Researcher: Which surface of the target, the putative polyketide biosynthesis zinc-dependent hydrolase BaeB from Actinomycetes, does this 63-residue minibinder cover?

The target sequence is MIDAAGLRITVMATPGHTADSLSFVLDDAVLTADTVLGRGTTVIDTEDGSLGDYLESLRRLRGMGPRMVLPGHGPELPNLDAVASGYLAHREQRLNQVRSALTELGEDATARQIVEHVYVDVDEELWGAAEWSVQAQLDYLRAH

The starting binder is PSIVEAFAEMLKLIESMDLDDAREYAIEKLREYAKNTDDPKVKKIYEKVKGYAVRLIKYLERR

Folding the sequences together gives this model.
Amino acid sequence: MIDAAGLRITVMATPGHTADSLSFVLDDAVLTADTVLGRGTTVIDTEDGSLGDYLESLRRLRGMGPRMVLPGHGPELPNLDAVASGYLAHREQRLNQVRSALTELGEDATARQIVEHVYVDVDEELWGAAEWSVQAQLDYLRAH
Amino acid sequence: PSIVEAFAEMLKLIESMDLDDAREYAIEKLREYAKNTDDPKVKKIYEKVKGYAVRLIKYLERR
């Protein structure tokens, strides 16, 4: 708890994007940096991040209720619990796609093989970024 | 310094001055701290805290 500038501020560890990601909780808002963005999708750093940590951080943020989101990038968002819930649903949908691909290709399939299977209608220029995302999803699924 | 320690320092800068002045001064000071270190980890910490400061000052201006 930090009391300064007329504010009470709670420090909350919200790892996932990176291991050291933090959120600062105000009375009616949260400074979420890159954990929850006003636009775009948070990247899970392949060396320092963790999809599992990110999902748990989103569940904790959702548990805080309706607060304003003050993100690192993009516009402010009015309802943290709704935004976190949407992010969780999106991530679960992506994990289900990877699970299905593993069933079809075999449990030892590589991230590249999964991208080639799932993203066949996507421009190959985008497959590099997709491969990084899929690797984070594989790491998560194989640890559980 | 840790991110929490740097954030607390930023809060002291904002608290010590009028809000109209704090936006320019606190942000420029954090930018200066980030430039004045050779440690890339410390530089990254001050850049993150600068991002928090921008959002926090806007939040305070609305209250």

Modeller: It covers a largely hydrophobic patch of strands and adjoining loops. On binder helix 1, F7 and L11 lie against target I2 and I9. On helix 3, Y52, R55 and Y59 span target F24, L31, P71 and L70, while R62 pairs with target E76. All structures and binding changes here are computed rather than measured, reflecting how a prediction rates each variant's interface.

Researcher: With that design as the baseline, what does E15->Y/Y59->F/L60->R/R63->W do?

Modeller: It is computed to be strongly unfavorable, with no reliable placement on the target. Binder Y59 loses the hydroxyl available to hydrogen-bond with target D28, and L60, which rests on target L7, becomes charged. Either could matter, as could the bulkier side chains at 15 and 63.

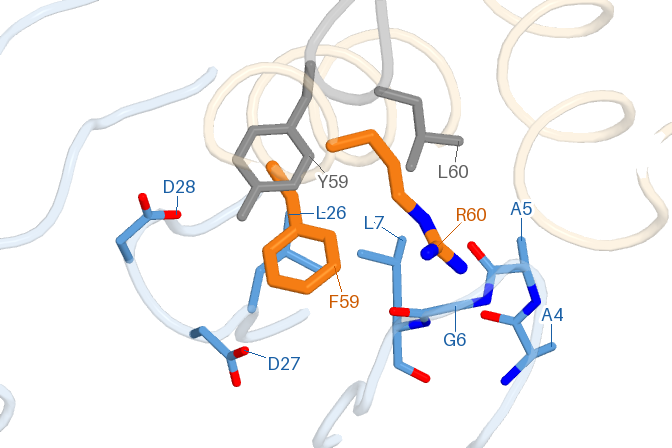
Y59->F/L60->R is overlaid on the baseline pose, with old side chains gray, new ones orange, and target residues including L7, L26 and D28 blue. Only one of the repeated predictions is pictured each time, with dashes for its possible hydrogen bonds; the text follows the consensus of the predictions, so the two can differ.

Researcher: What about L11->A/R55->W?

Modeller: That mutant is computed to be about neutral, so the baseline stays. Alanine gives up L11's packing against target I2, A4 and I9. W55 keeps the hydrogen bond to target P71's backbone, loses the one to G74, and adds packing against L70 and E76. Elsewhere, binder R63 gains a salt bridge to target D27. Gains and losses may cancel.

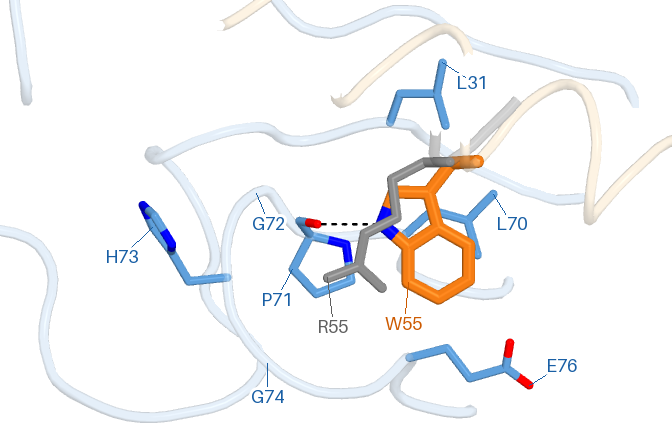
R55->W is shown beside target L31, L70, P71 and E76.

Researcher: And Y52->L/Y59->I?

Modeller: The pair is computed to be highly unfavorable. In the baseline, binder Y52 lies against target F24, L31 and A33, and Y59 against target L26, A29 and L70. The new contacts are uncertain, but smaller aliphatic side chains probably cover these patches less well than rings.

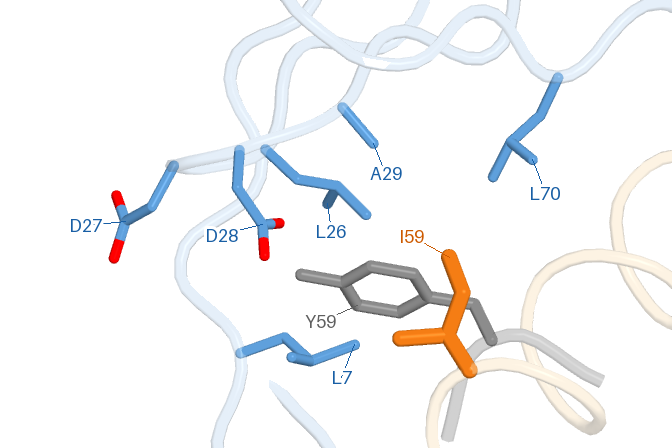
Y59->I appears with target L26, D28, A29 and L70.

Researcher: How does E15->L/R55->K/Y59->G/L60->V fare?

Modeller: It is computed to be very unfavorable, and no dependable binding mode emerges. Glycine removes binder Y59's ring and may loosen the helix. Lysine may also struggle to reproduce R55's hydrogen bonds to the target backbone at P71 and G74.

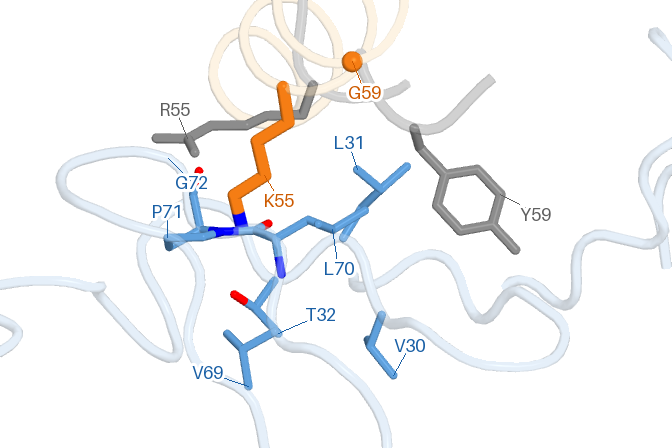
R55->K/Y59->G is superimposed on the baseline pose near target L31, L70 and P71.

Researcher: What happens with V4->D/F7->W?

Modeller: These substitutions are computed to be sharply unfavorable. Binder V4 ordinarily touches target V11, while F7 fits among target I2, I9, F24 and L31. Without a trustworthy mutant structure, I can only infer that the charge or the larger ring suits this nonpolar area poorly.

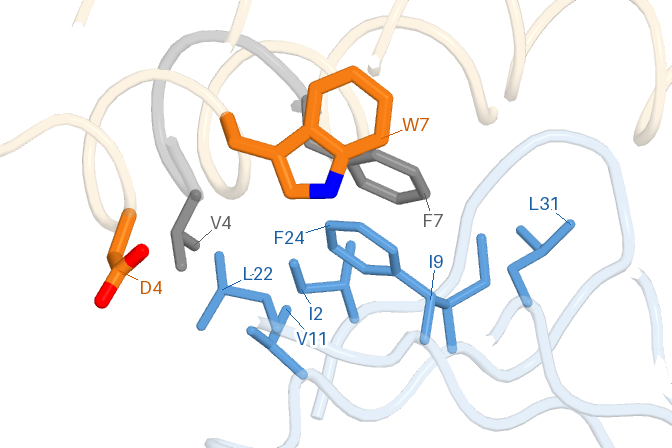
V4->D/F7->W is drawn with target I2, I9, V11 and F24.

Researcher: And L11->M/I14->M/Y52->I/R55->M?

Modeller: The combination is computed to be strongly unfavorable, leaving the binder's position unclear. It removes both the Y52 ring beside target F24 and the R55 group that can donate hydrogen bonds to the target backbone. Hydrophobic character alone seems insufficient.

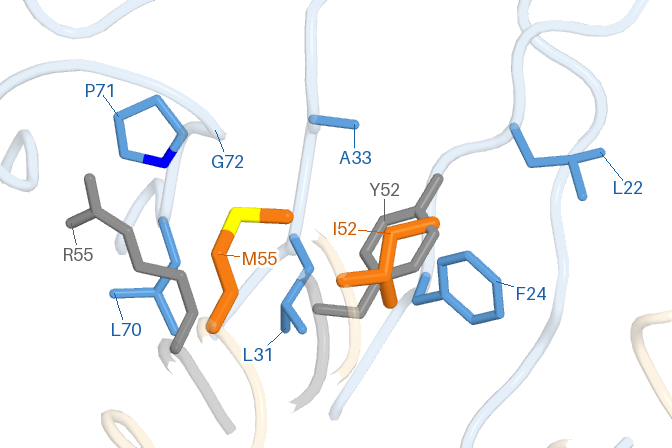
Y52->I/R55->M is shown near target F24, L31, A33 and P71.

Researcher: What does F7->Q/E15->D give?

Modeller: A result computed to be highly unfavorable, with no settled interface. Glutamine puts a polar amide where binder F7 meets hydrophobic strand residues. Aspartate keeps E15's charge but may be too short to hydrogen-bond with target A5's backbone.

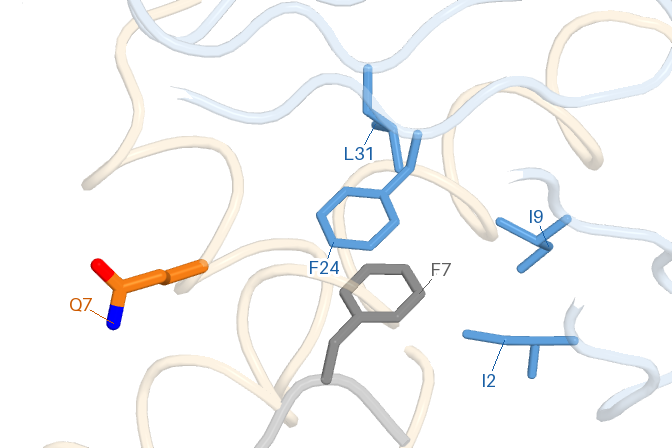
F7->Q is laid onto the baseline pose among target I2, I9, F24 and L31.

Researcher: How about L11->Q/E15->R?

Modeller: This is computed to be very unfavorable too. Binder L11 and E15 both contact target A4, and the mutant makes one polar and reverses the other's charge. That may disturb packing around target A4 and A5, though the new contacts are unresolved.

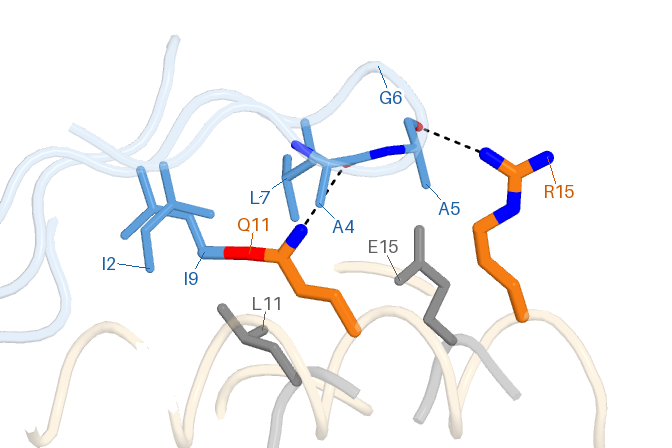
L11->Q/E15->R appears beside target I2, A4, A5 and I9.

Researcher: And F7->D/Y52->F/R55->M/L60->M?

Modeller: Together they are computed to be strongly unfavorable, without a credible docking. Burying aspartate where binder F7 meets target F24 and L31 is a plausible cause. The milder Y52->F cannot be judged separately in this company.

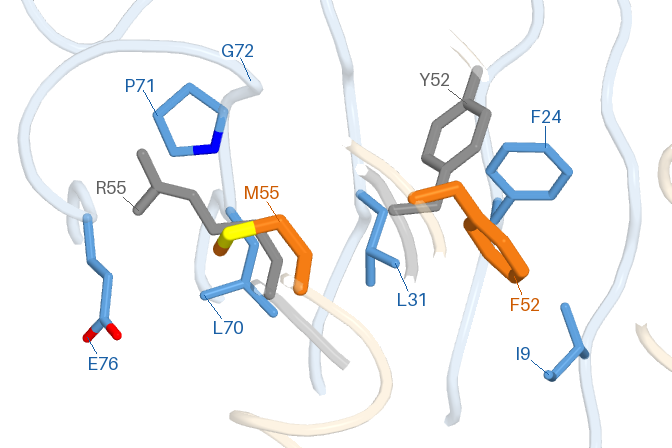
Y52->F/R55->M is drawn against target F24, L31, L70 and P71.

Researcher: What comes of F7->Y/Y52->N?

Modeller: The mutant is computed to be severely unfavorable. Binder F7 and Y52 share target F24 and L31 as packing partners. Adding a hydroxyl to one ring and replacing the other with a small amide probably weakens that cluster, although no reliable structure shows how.

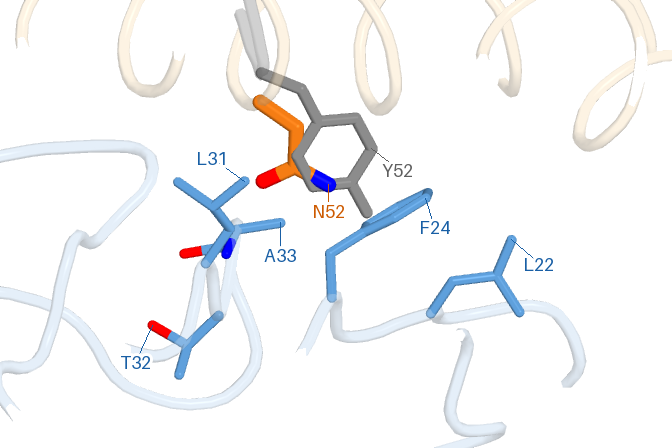
Y52->N is shown with target L22, F24, L31 and A33.

Researcher: What about E15->V/L60->T?

Modeller: That pair is computed to be highly unfavorable, and its placement is uncertain. Valine has no side-chain group to hydrogen-bond with target A5, and threonine offers target L7 less nonpolar surface than leucine. Both are also beta-branched, which may destabilize the binder's helices.

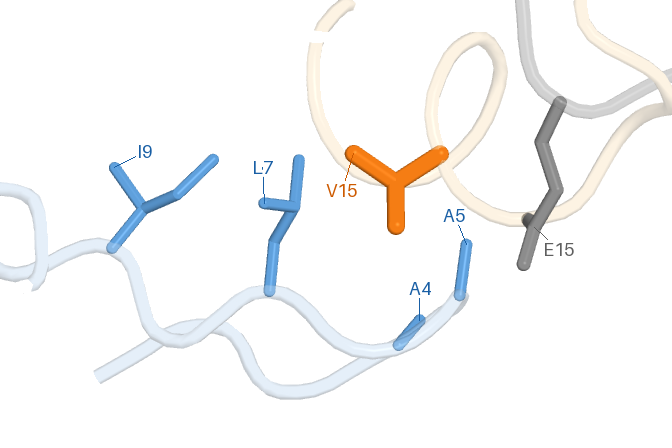
E15->V appears near target A4, A5, L7 and I9.

Researcher: And I3->F/V4->N/F7->W/Y59->R?

Modeller: The set is computed to be very unfavorable, yielding no convincing complex. It alters helix 1's contacts with target L22, V11 and F24 while replacing the ring beside target L70 with a charged chain. Both mutants carrying F7->W fare badly, but neither isolates it.

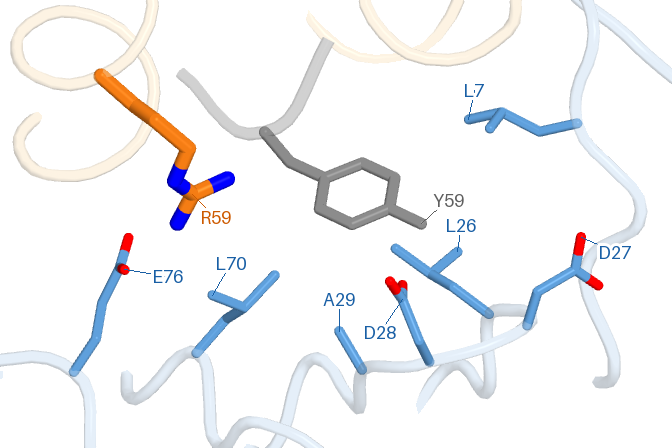
Y59->R is overlaid on the baseline pose beside target L26, D28, A29 and L70.

Researcher: How does I14->T/K48->M/Y52->F/Y59->H compare?

Modeller: It is computed to be unfavorable, though less drastically, and its contacts cannot be assigned. In the baseline, binder I14 only grazes target A5 and K48 has no consistent partner. Histidine, smaller and more polar than Y59, may cover target A29 and L70 poorly.

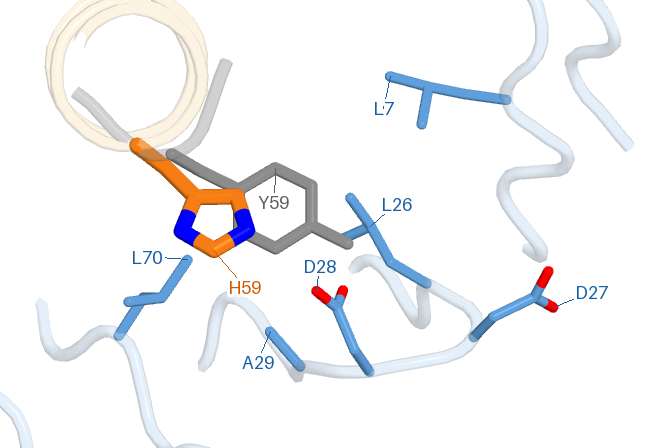
Y59->H is drawn with target L26, D28, A29 and L70.

Researcher: What does Y59->W/R62->K do?

Modeller: It is computed to be favorable and becomes the baseline. Binder W59 keeps packing against target D28, A29 and L70 and reaches M68, giving up the L26 contact and the D28 hydrogen bond. K62 preserves the salt bridge to target E76. On helix 1, V4 and A8 gain contact with target I2, while F7 and L11 lose some packing. The broader ring may explain the gain, but the substitutions come together.

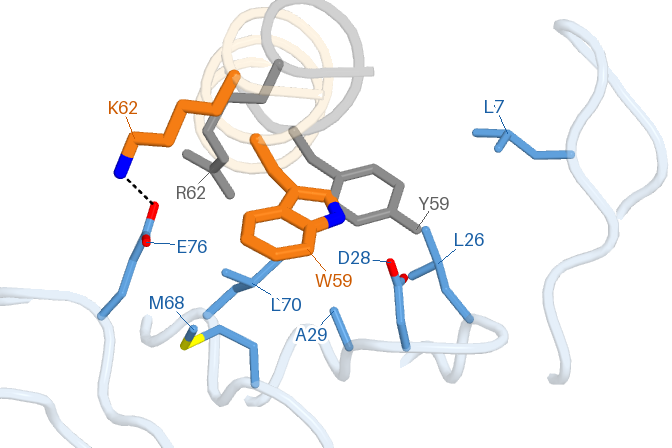
Y59->W/R62->K is shown with target A29, M68, L70 and E76.

Researcher: From that baseline, what about L11->I/L60->Q?

Modeller: This mutant is computed to be strongly unfavorable, with no clear bound arrangement. Binder L11 now only brushes the target, whereas L60 still rests against target L7. Polar glutamine may spoil that contact, or isoleucine's branching may disturb helix 1.

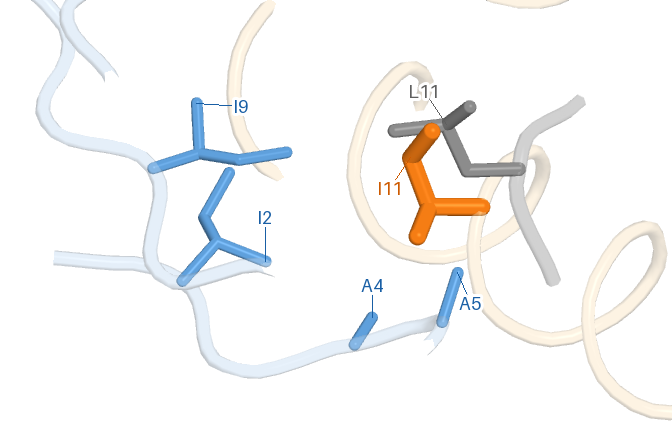
L11->I appears beside target I2, A4, A5 and I9.

Researcher: And A8->V/K12->R/L56->F/L60->T?

Modeller: Those are computed to be highly unfavorable. Binder A8 sits against target I2, and L56 against target L7 and L31, so larger side chains may crowd both sites. L60->T may also weaken packing against target L7. The predicted complex is too uncertain to distinguish these explanations.

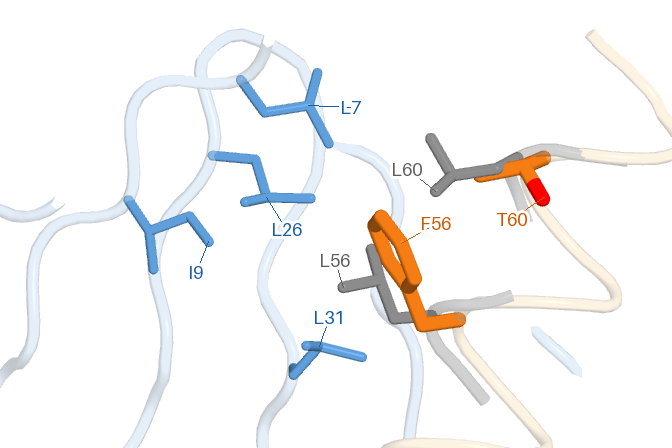
L56->F/L60->T is drawn near target L7, I9, L26 and L31.

Researcher: What happens with F7->D/L11->Y/K12->V/Y52->V?

Modeller: The outcome is computed to be very unfavorable, and the binder finds no definite position. Its L11 and K12 make only glancing contacts in the baseline, so losing both rings over target F24 and L31, one to a charge, seems the likelier cause.

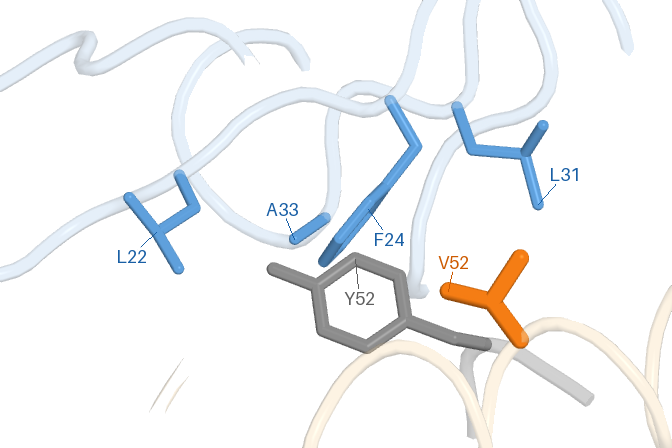
Y52->V is shown among target L22, F24, L31 and A33.

Researcher: How about V4->A/V42->Q/Y52->F/K58->R?

Modeller: This combination is computed to be favorable, and all four carry forward. Binder F52 still packs against target F24, L31 and A33 without tyrosine's hydrogen bond to the L22 backbone, suggesting that the ring matters more than the hydroxyl. Binder A4 keeps only target V11 as a partner, and positions 42 and 58 have no persistent contact before or after. The contacts do not explain the gain.

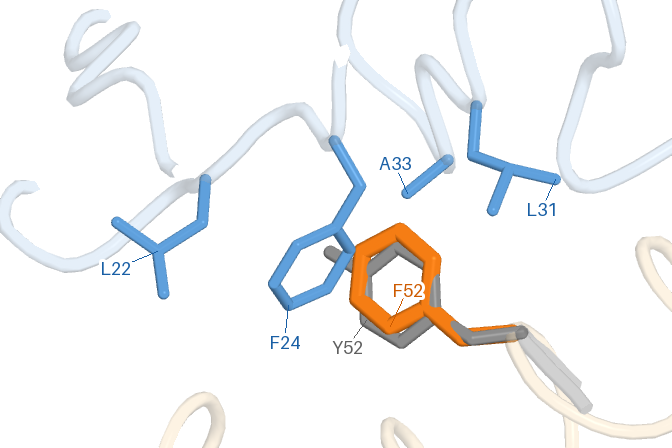
Y52->F appears with target L22, F24, L31 and A33.

Researcher: And D20->R/I57->Y in the binder?

Modeller: The pair is computed to be favorable and joins the baseline. Neither original residue steadily touches the target, nor does R20 on helix 2, and Y57 merely skims target A5. An effect on the binder's own fold or charge is possible, but the contacts offer little explanation.

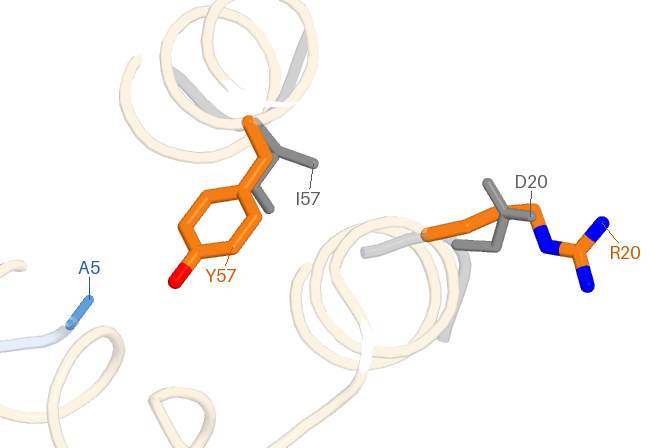
D20->R/I57->Y is drawn with target A5.

Researcher: Which design comes out best overall?

Modeller: That one, which is predicted to bind far better than the start, with a confidently modelled interface. It carries V4->A/D20->R/V42->Q/Y52->F/I57->Y/K58->R/Y59->W/R62->K.

Its sequence is PSIAEAFAEMLKLIESMDLRDAREYAIEKLREYAKNTDDPKQKKIYEKVKGFAVRLYRWLEKR

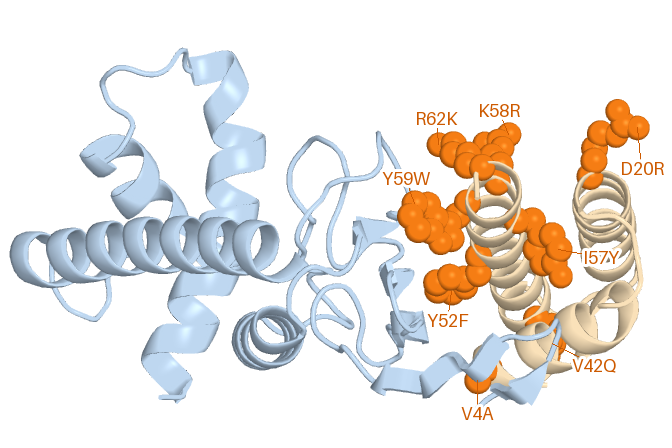
The whole final complex shows the target in pale blue and the binder in pale orange, with side chains that differ from the start as orange spheres.

Researcher: What does this target want from a binder?

Modeller: The predictions favor aromatic rings over its hydrophobic strands: binder F7 and F52 on target F24 and L31, and binder W59 on target A29, M68 and L70. Around them, the best design has nonpolar I3, small alanines at 4 and 8, and leucines at 56 and 60 against target L7.

At the rim, binder E15 and R55 hydrogen-bond to the target backbone, while binder K48, K62 and R63 pair with target D20, E76 and D28 respectively.

The predictions disfavor mutants that put polar or charged residues at binder 7 or 60, drop the ring at 52 or 59, or replace E15. Every mutant combines substitutions, so these preferences are inferred from patterns rather than established position by position.